# Replacements in a minibinder against an OmpR/PhoB-type domain protein

The starting design is a 94-residue minibinder that lays its strands across an OmpR/PhoB-type domain-containing protein from Yersiniaceae. The target sequence may represent just one domain.

Target: MDVTSQFKYVAARITKAGESGLLLFGYIINDEYQVDIKSSSVIKLYNTIEYPHQGEERFTNYLRLRETMLRLLTYLLAHASCGYVSNQELLVQVWENHNLSSSTTRLTQVISELKARLSKIGIADDFIKSSRGKGYTLRGASVTPLYIKKI

Starting design: GVEVAEAEREKDGKLVQKIIKITDKDDKDIAAINLNIRLKDGKIDALIFDFKKDKPKLPQETAKTLKDLKKIIKKANKFLKKLNTGVKLELEEQ

Backbone model:
Amino acid sequence: MDVTSQFKYVAARITKAGESGLLLFGYIINDEYQVDIKSSSVIKLYNTIEYPHQGEERFTNYLRLRETMLRLLTYLLAHASCGYVSNQELLVQVWENHNLSSSTTRLTQVISELKARLSKIGIADDFIKSSRGKGYTLRGASVTPLYIKKI
Amino acid sequence: GVEVAEAEREKDGKLVQKIIKITDKDDKDIAAINLNIRLKDGKIDALIFDFKKDKPKLPQETAKTLKDLKKIIKKANKFLKKLNTGVKLELEEQ
């Protein structure tokens, strides 16, 4: 029996009525990763790797990001999928507009740390690309915003 | 009480993901259920998050048959009932 055809019929029929307005809650990256803005999390939607059984139990499908790092990631997801976002724009939008001091050195450090954390869940090192004088881009990645509504 | 919200994702006109989020009255995340079709092989993955515990747990289950899917739906509904959400997942009958 074909499970795929059954999913067409898993309409999560919610038996409780609710008021609605669509709110941005996150993003899908390359159809494989989900960013949840409010929970500050990134999850892998597919588990294609067996758990290691040699003395370790791990969460291989989940990571959490601190607030500034999440804000950097989500700004890039929103604005850098088709082109570059400049260093200056990132400094203003991620730090200064949130009453934090900033520097190009700090931006570079947080970008490097973000790439390292995303790599642990399986997002390639070249997902965030840089170019001197232009800034950062996610060009080449598929990015889909997710909207949620109360029911 | 709690509040419930849903999100859906489609690809090529087909439903590929269903998300149910549960929050408390202060809009803090309590839990989420994520059902998605694996693009690689069409199997259905379920991820259940429990944010009330200090360590969120991501037990991923994969449905390979209709029987597996019914078990996953039953487990998800037991979780939704435990949280007093007032909502229930049902397979559509056609």
């Amino acid at each position: 029996m074909d499970v795929t055809s059954q999913f067409k019929y898993v309409a999560a029929r919610i038996t409780k009525a609710g008021e609605s307005g669509l709110l941005l809650f996150g993003y899908i990256i390359n159809d494989e990763y989900q960013v949840d803005i409010k929970s500050s999390s990134v999850i892998k939607l597919y588990n294609t790797i067996e758990y290691p059984h040699q003395g370790e139990e791990r969460f291989t499908n989940y990571l959490r990001l601190r607030e500034t790092m999440l804000r950097l990631l989500t700004y890039l997801l929103a604005h850098a999928s088709c082109g570059y976002v400049s260093n200056q724009e990132l400094l203003v939008q991620v730090w200064e507009n949130h009453n934090l001091s900033s520097s190009t050195t700090r931006l570079t450090q947080v970008i490097s740390e973000l790439k390292a954390r995303l790599s642990k869940i399986g997002i390639a090192d070249d997902f965030i690309k840089s170019s001197r004088g232009k800034g950062y881009t996610l060009r080449g990645a598929s990015v889909t915003p997710l909207y949620i509504k109360k029911i | 009480g709690v509040e419930v919200a849903e999100a859906e994702r489609e690809k090529d006109g087909k439903l590929v993901q269903k998300i149910i989020k549960i929050t408390d009255k202060d809009d803090k995340d309590i839990a989420a259920i994520n059902l998605n079709i694996r693009l690689k092989d069409g199997k259905i993955d379920a991820l259940i998050f429990d944010f009330k515990k200090d360590k969120p747990k991501l037990p991923q289950e994969t449905a390979k048959t209709l029987k597996d899917l019914k078990k996953i739906i039953k487990k998800a509904n037991k979780f939704l009932k435990k949280l007093n959400t007032g909502v229930k997942l049902e397979l559509e009958e056609q």

The binder's first strand pairs with the target backbone at Lys149 and Ile151, while its far end pairs at Tyr9. Its middle strands cover target Phe7, Phe25, Ile43 and Tyr46.

None of these binders has been made or tested, so all structures and binding effects are predictions. Each candidate is compared with the baseline, the best design so far.

## L35K and I44A

Q: Binder Leu35 rests on target Phe7, and binder Ile44 on Val3 and Phe7. Can I order L35K with I44A without expecting to lose binding?

A: No, predicted binding drops sharply, and no reliable pose emerges. Adding charge and removing bulk probably spoils this hydrophobic patch.

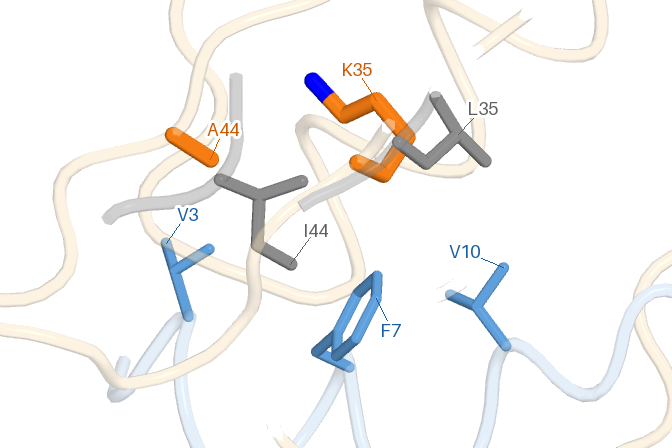
L35K and I44A laid onto the earlier pose near target Val3, Phe7 and Val10, with old side chains gray, new ones orange and target residues blue. Only one of the repeated predictions is pictured each time, with dashes for its possible hydrogen bonds; the text goes by what most predictions agree on, which may be fewer bonds.

## Q17L and Q60L

Q: Binder Gln17 hydrogen-bonds to target Gln34, and binder Gln60 touches target Asn47. Weaker or stronger: the binder with Q17L and Q60L?

A: Far weaker, by prediction, with its placement uncertain. Leucine's side chain cannot hydrogen-bond, which may matter at either site.

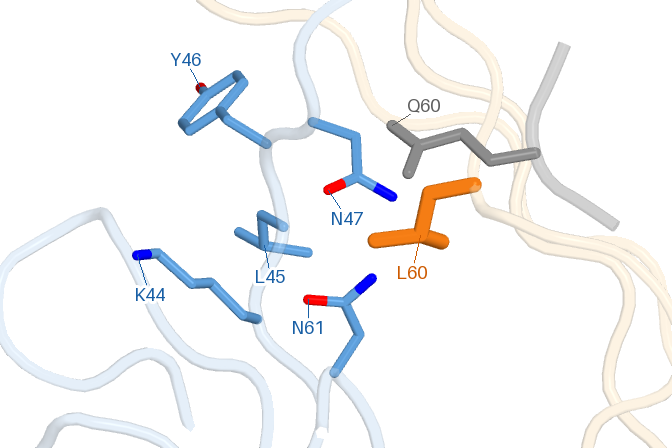
Q60L near target Leu45, Tyr46 and Asn47.

## E6V and R38N

Q: Binder Glu6 pairs with the backbone of target Lys149 and touches Ile151; binder Arg38 meets target Tyr46. Is the E6V, R38N candidate predicted to be the better binder?

A: Yes, predicted better, and it becomes the baseline. Those contacts persist, and binder Lys18 gains a hydrogen bond to the backbone of target Val10. Valine's preference for strands may help, though neither replacement is isolated.

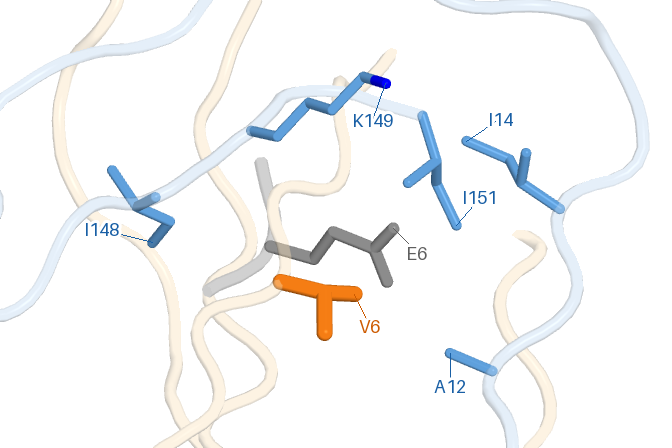
E6V near target Lys149 and Ile151.

## N36Y and N38H

Q: In the binder's third strand, Asn36 touches target Leu45 and Asn38 touches target Tyr46. Does N36Y with N38H raise, lower or preserve binding?

A: It preserves predicted binding, so the baseline stays. Both contacts remain, and binder Tyr36 hydrogen-bonds to the Leu45 backbone without evident net benefit.

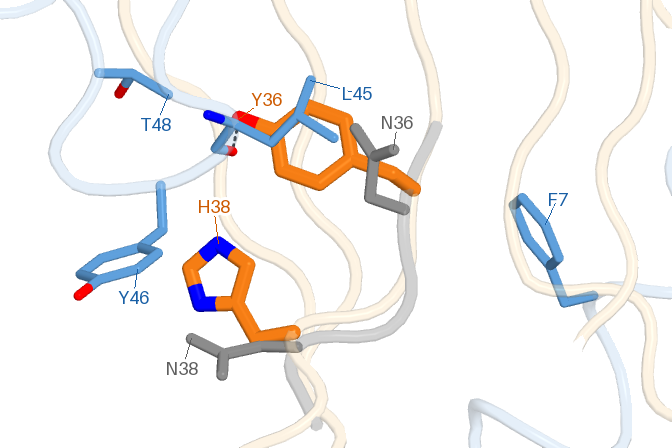
N36Y and N38H near target Leu45 and Tyr46.

## D45H and L91I

Q: Binder Asp45 grazes target Leu45, Tyr46 and Asn47; binder Leu91 lies against target Tyr9 and Val10. Can I order D45H with L91I without expecting a loss?

A: Yes, binding is expected to improve, and both carry forward. Binder His45 settles against target Tyr46 and Asn47, while binder Ile91 loosens its contacts. The histidine ring may supply the gain, but the effects are not separated.

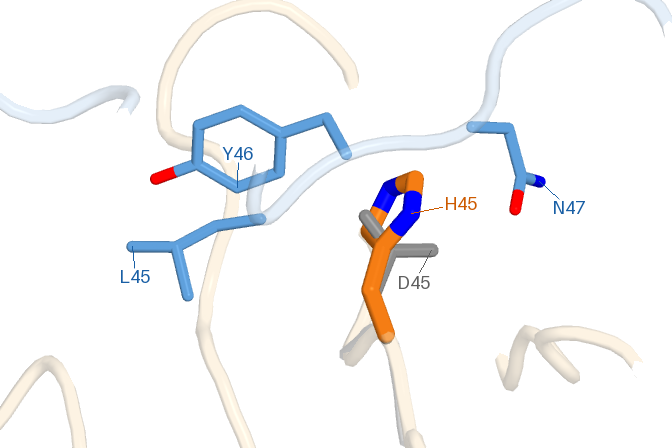
D45H near target Leu45, Tyr46 and Asn47.

## L66P

Q: Leu66, in the binder's helix, touches target Gln6. Weaker or stronger with L66P?

A: Neither, as modelled, and the baseline stands. Binder Pro66 meets target Val3 instead. Proline is probably tolerated because the helix begins here.

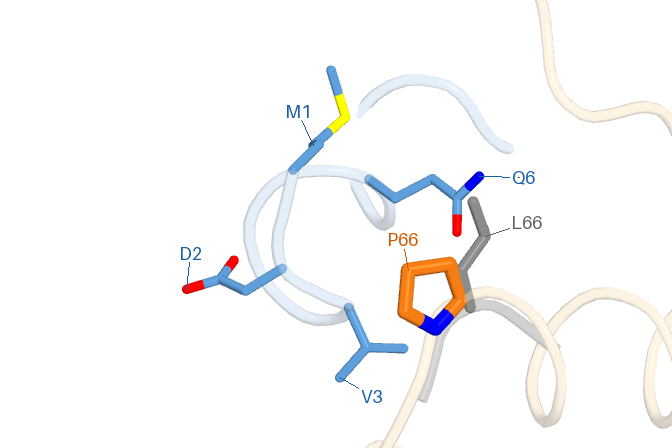
L66P near target Val3 and Gln6.

## F49I and P59D

Q: Binder Phe49 leans on target Ile43, while binder Pro59, in a loop, has no lasting partner. Is the F49I, P59D candidate predicted to bind better?

A: No, predicted far worse. Binder Ile49 scarcely reaches Ile43, binder Asp59 finds no partner, and loop contacts with target Lys38 are lost. Losing either aromatic bulk or proline's rigidity could be responsible.

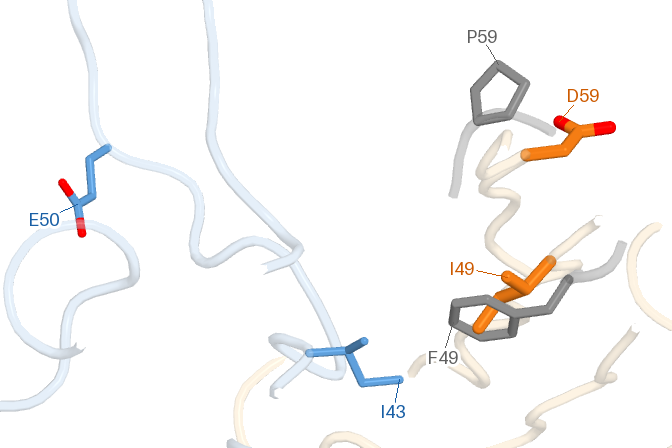
F49I and P59D with target Ile43 and Glu50.

## L15F

Q: Leu15, in the binder's second strand, contacts target Phe7 and Lys8. Does L15F raise, lower or preserve binding?

A: It preserves computed binding and is not kept. The ring meets the same partners, suggesting that leucine already provides enough hydrophobic surface.

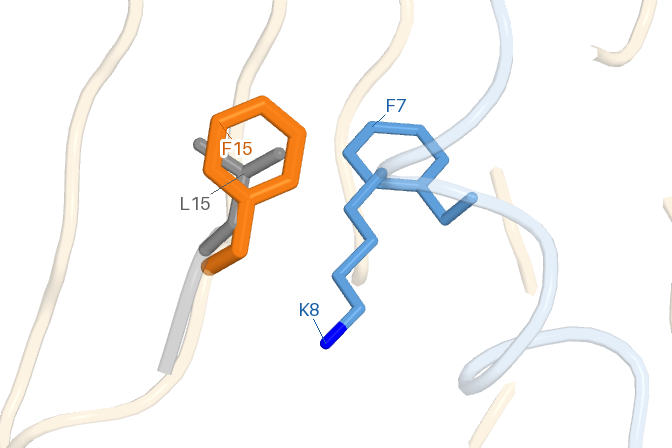
L15F near target Phe7 and Lys8.

## T23Q and T65F

Q: Binder Thr23 only brushes target Lys38, as binder Thr65 does target Val3. Can I order T23Q with T65F and expect binding to hold?

A: No, predicted binding drops. Neither new side chain gains a firm contact, and binder Asp27 and Asp29 lose their salt bridges to Lys38, a plausible cause.

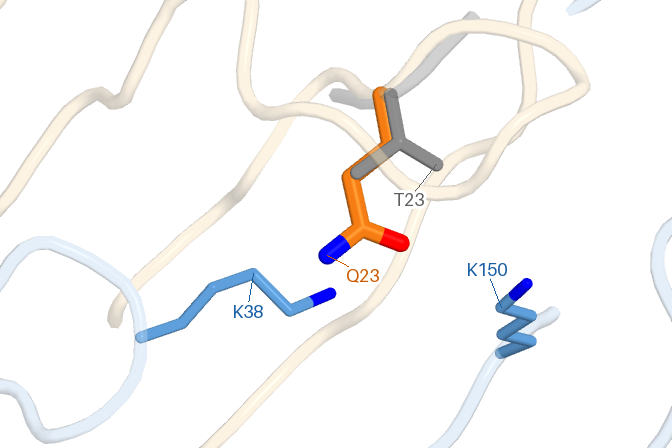
T23Q near target Lys38 and Lys150.

## Q17K and E90V

Q: Binder Gln17 hydrogen-bonds to target Gln34; binder Glu90 pairs with the backbone of target Ala11 and forms a salt bridge with Arg13. Weaker or stronger with Q17K and E90V?

A: Weaker, by prediction. The hydrogen bonds survive and both positions add packing, but valine cannot keep the salt bridge. That loss may outweigh the gains, though the lysine could also contribute.

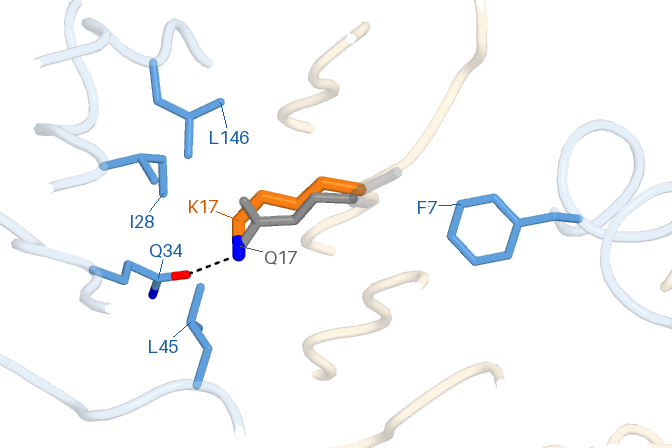
Q17K near target Ile28, Gln34 and Leu146.

## L47N

Q: Leu47, in the binder's fourth strand, skims target Ile43, Lys44 and Leu45. Is the L47N candidate predicted to be the better binder?

A: Yes, predicted better, and it becomes the baseline. Binder Asn47 fits against Ile43 and hydrogen-bonds to the Leu45 backbone. Its amide apparently satisfies a backbone group that leucine cannot.

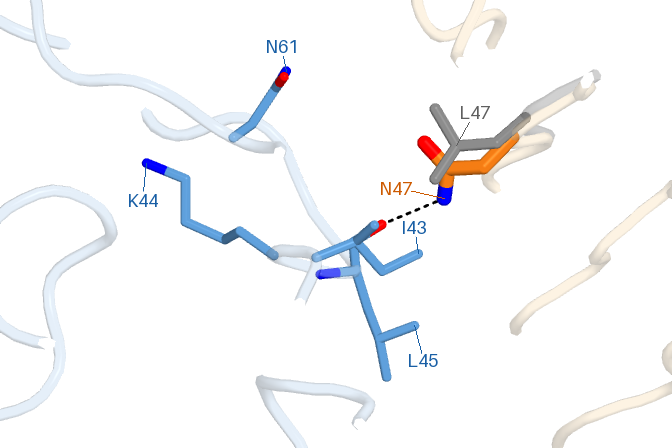
L47N near target Ile43, Lys44 and Leu45.

## A5I and E8M

Q: Binder Ala5 nestles against target Ile148 and Lys150; binder Glu8 grazes target Leu146 and Tyr147. Does A5I with E8M raise, lower or preserve binding?

A: It greatly lowers predicted binding. Binder Ile5 retains only Ile148, binder Met8 stays peripheral, and binder Ala7 trades target Leu146 and Ile148 for Phe25. Extra bulk may displace the first strand.

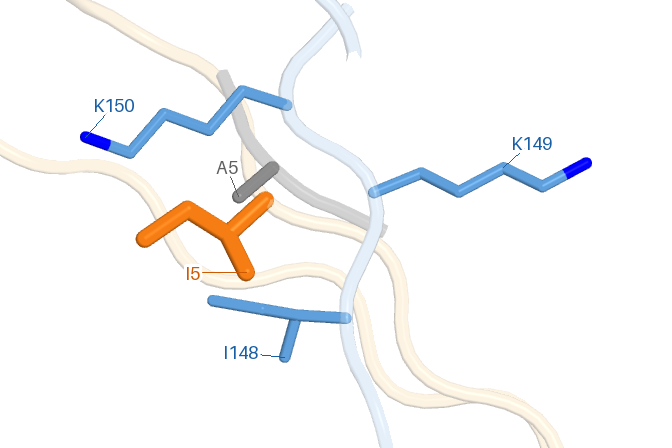
A5I near target Ile148, Lys149 and Lys150.

## I44V

Q: Binder Ile44 sits against target Val3 and Phe7. Can I order I44V without expecting a loss?

A: Yes, binding is predicted to hold steady, though the baseline keeps isoleucine. Valine retains both contacts, so the missing carbon seems dispensable.

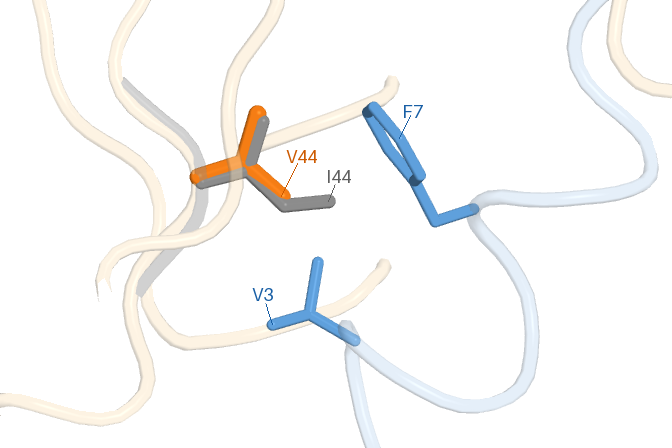
I44V near target Val3 and Phe7.

## Q60L

Q: Binder Gln60 now hydrogen-bonds from its loop to the target backbone at Leu45 and Asn47, and touches Tyr46. Weaker or stronger with Q60L alone?

A: Weaker, as modelled. Leucine touches those residues without the hydrogen bonds, and binder Asn47 loses its own bond to Leu45. This target segment appears to need polar partners.

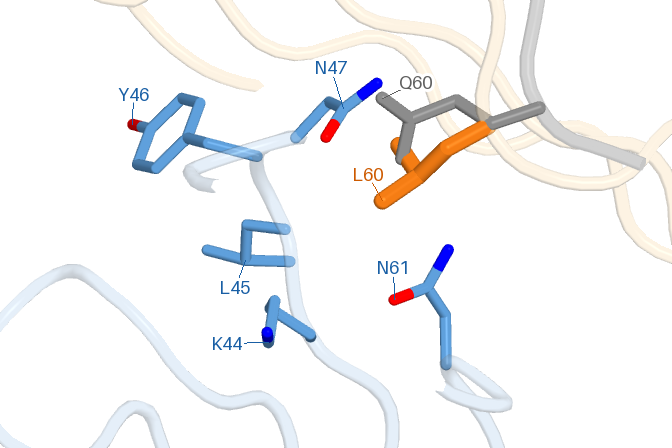
Q60L near target Leu45, Tyr46 and Asn47.

## N47S

Q: Binder Asn47 contacts target Ile43 and bonds to the Leu45 backbone. Is the N47S candidate predicted to bind better?

A: No, predicted worse. Serine holds no persistent contact. Leucine lacks the polar group and serine probably lacks the reach, whereas asparagine offers both.

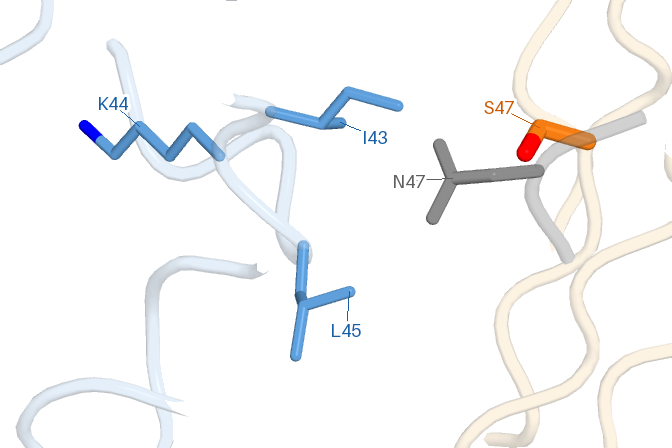
N47S near target Ile43, Lys44 and Leu45.

## K14E and N36D

Q: Binder Lys14 brushes target Thr4, and binder Asn36 rests on target Leu45 and Tyr46. Does K14E with N36D raise, lower or preserve binding?

A: It lowers predicted binding sharply. Binder Glu14 has no stable partner, and Asp36 hardly reaches the target. Since tyrosine seems tolerated at binder position 36, charge there is a suspect, but K14E may share the blame.

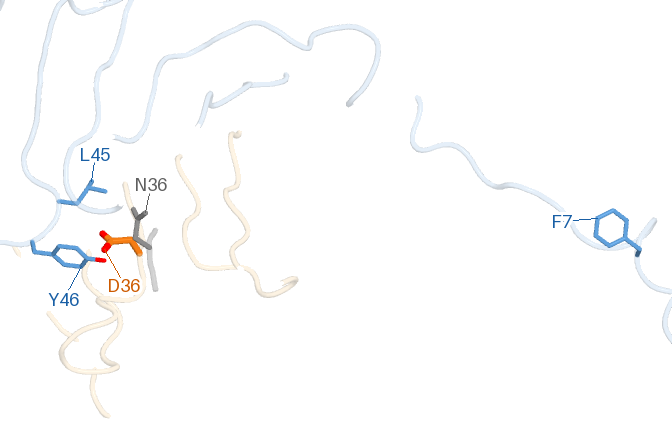
N36D near target Phe7, Leu45 and Tyr46.

## I73T and V87S

Q: The binder's helix puts Ile73 on target Val10, and its sixth strand puts Val87 on target Ile14. Can I order I73T with V87S and expect binding to hold?

A: No, predicted binding falls. Binder Thr73 loses steady contact, and Ser87 instead hydrogen-bonds to the backbone of target Arg13. That bond probably cannot repay the lost hydrophobic packing.

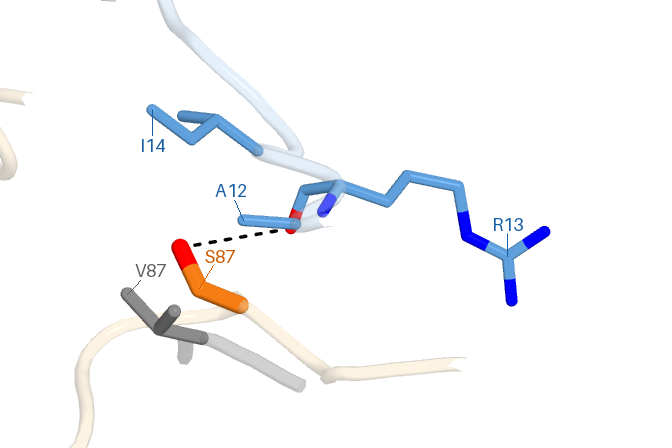
V87S near target Ala12, Arg13 and Ile14.

## The design with E6V, R38N, D45H, L47N and L91I

The best design carries these five replacements. It is predicted to bind far better than the start, with a confidently modelled interface.

Final design: GVEVAVAEREKDGKLVQKIIKITDKDDKDIAAINLNINLKDGKIHANIFDFKKDKPKLPQETAKTLKDLKKIIKKANKFLKKLNTGVKLEIEEQ

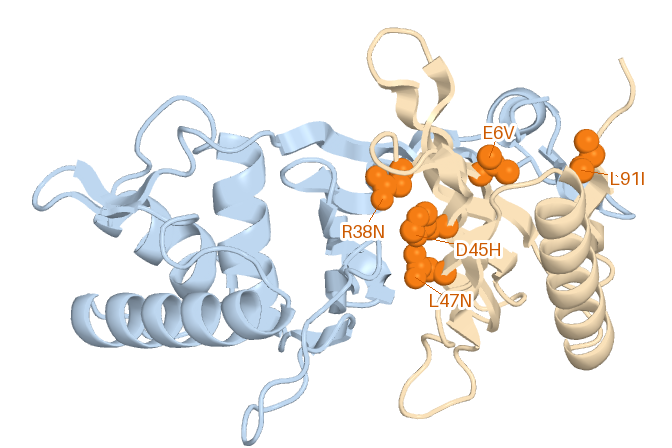
The final complex, with the target pale blue, the binder pale orange and side chains that differ from the start as orange spheres.

## What this target wants

The predictions most clearly favor amides facing the target backbone around Leu45: binder Asn47 and Gln60 are each supported by single replacements.

Over target Phe7, they favor hydrophobic side chains at binder positions 15, 35 and 44, with Phe15 or Val44 tolerated. Paired replacements suggest, less directly, keeping binder Ala5 small, Phe49 aromatic, and Ile73 and Val87 hydrophobic. The favored design also retains backbone pairing at both ends, with salt bridges from binder Asp27 and Asp29 to target Lys38 and from binder Glu90 to target Arg13.

The predictions discourage shortening binder Asn47 or making Gln60 hydrophobic. More tentatively, they warn against charge at binder positions 35 and 36, bulk at position 5, and replacements that break those salt bridges.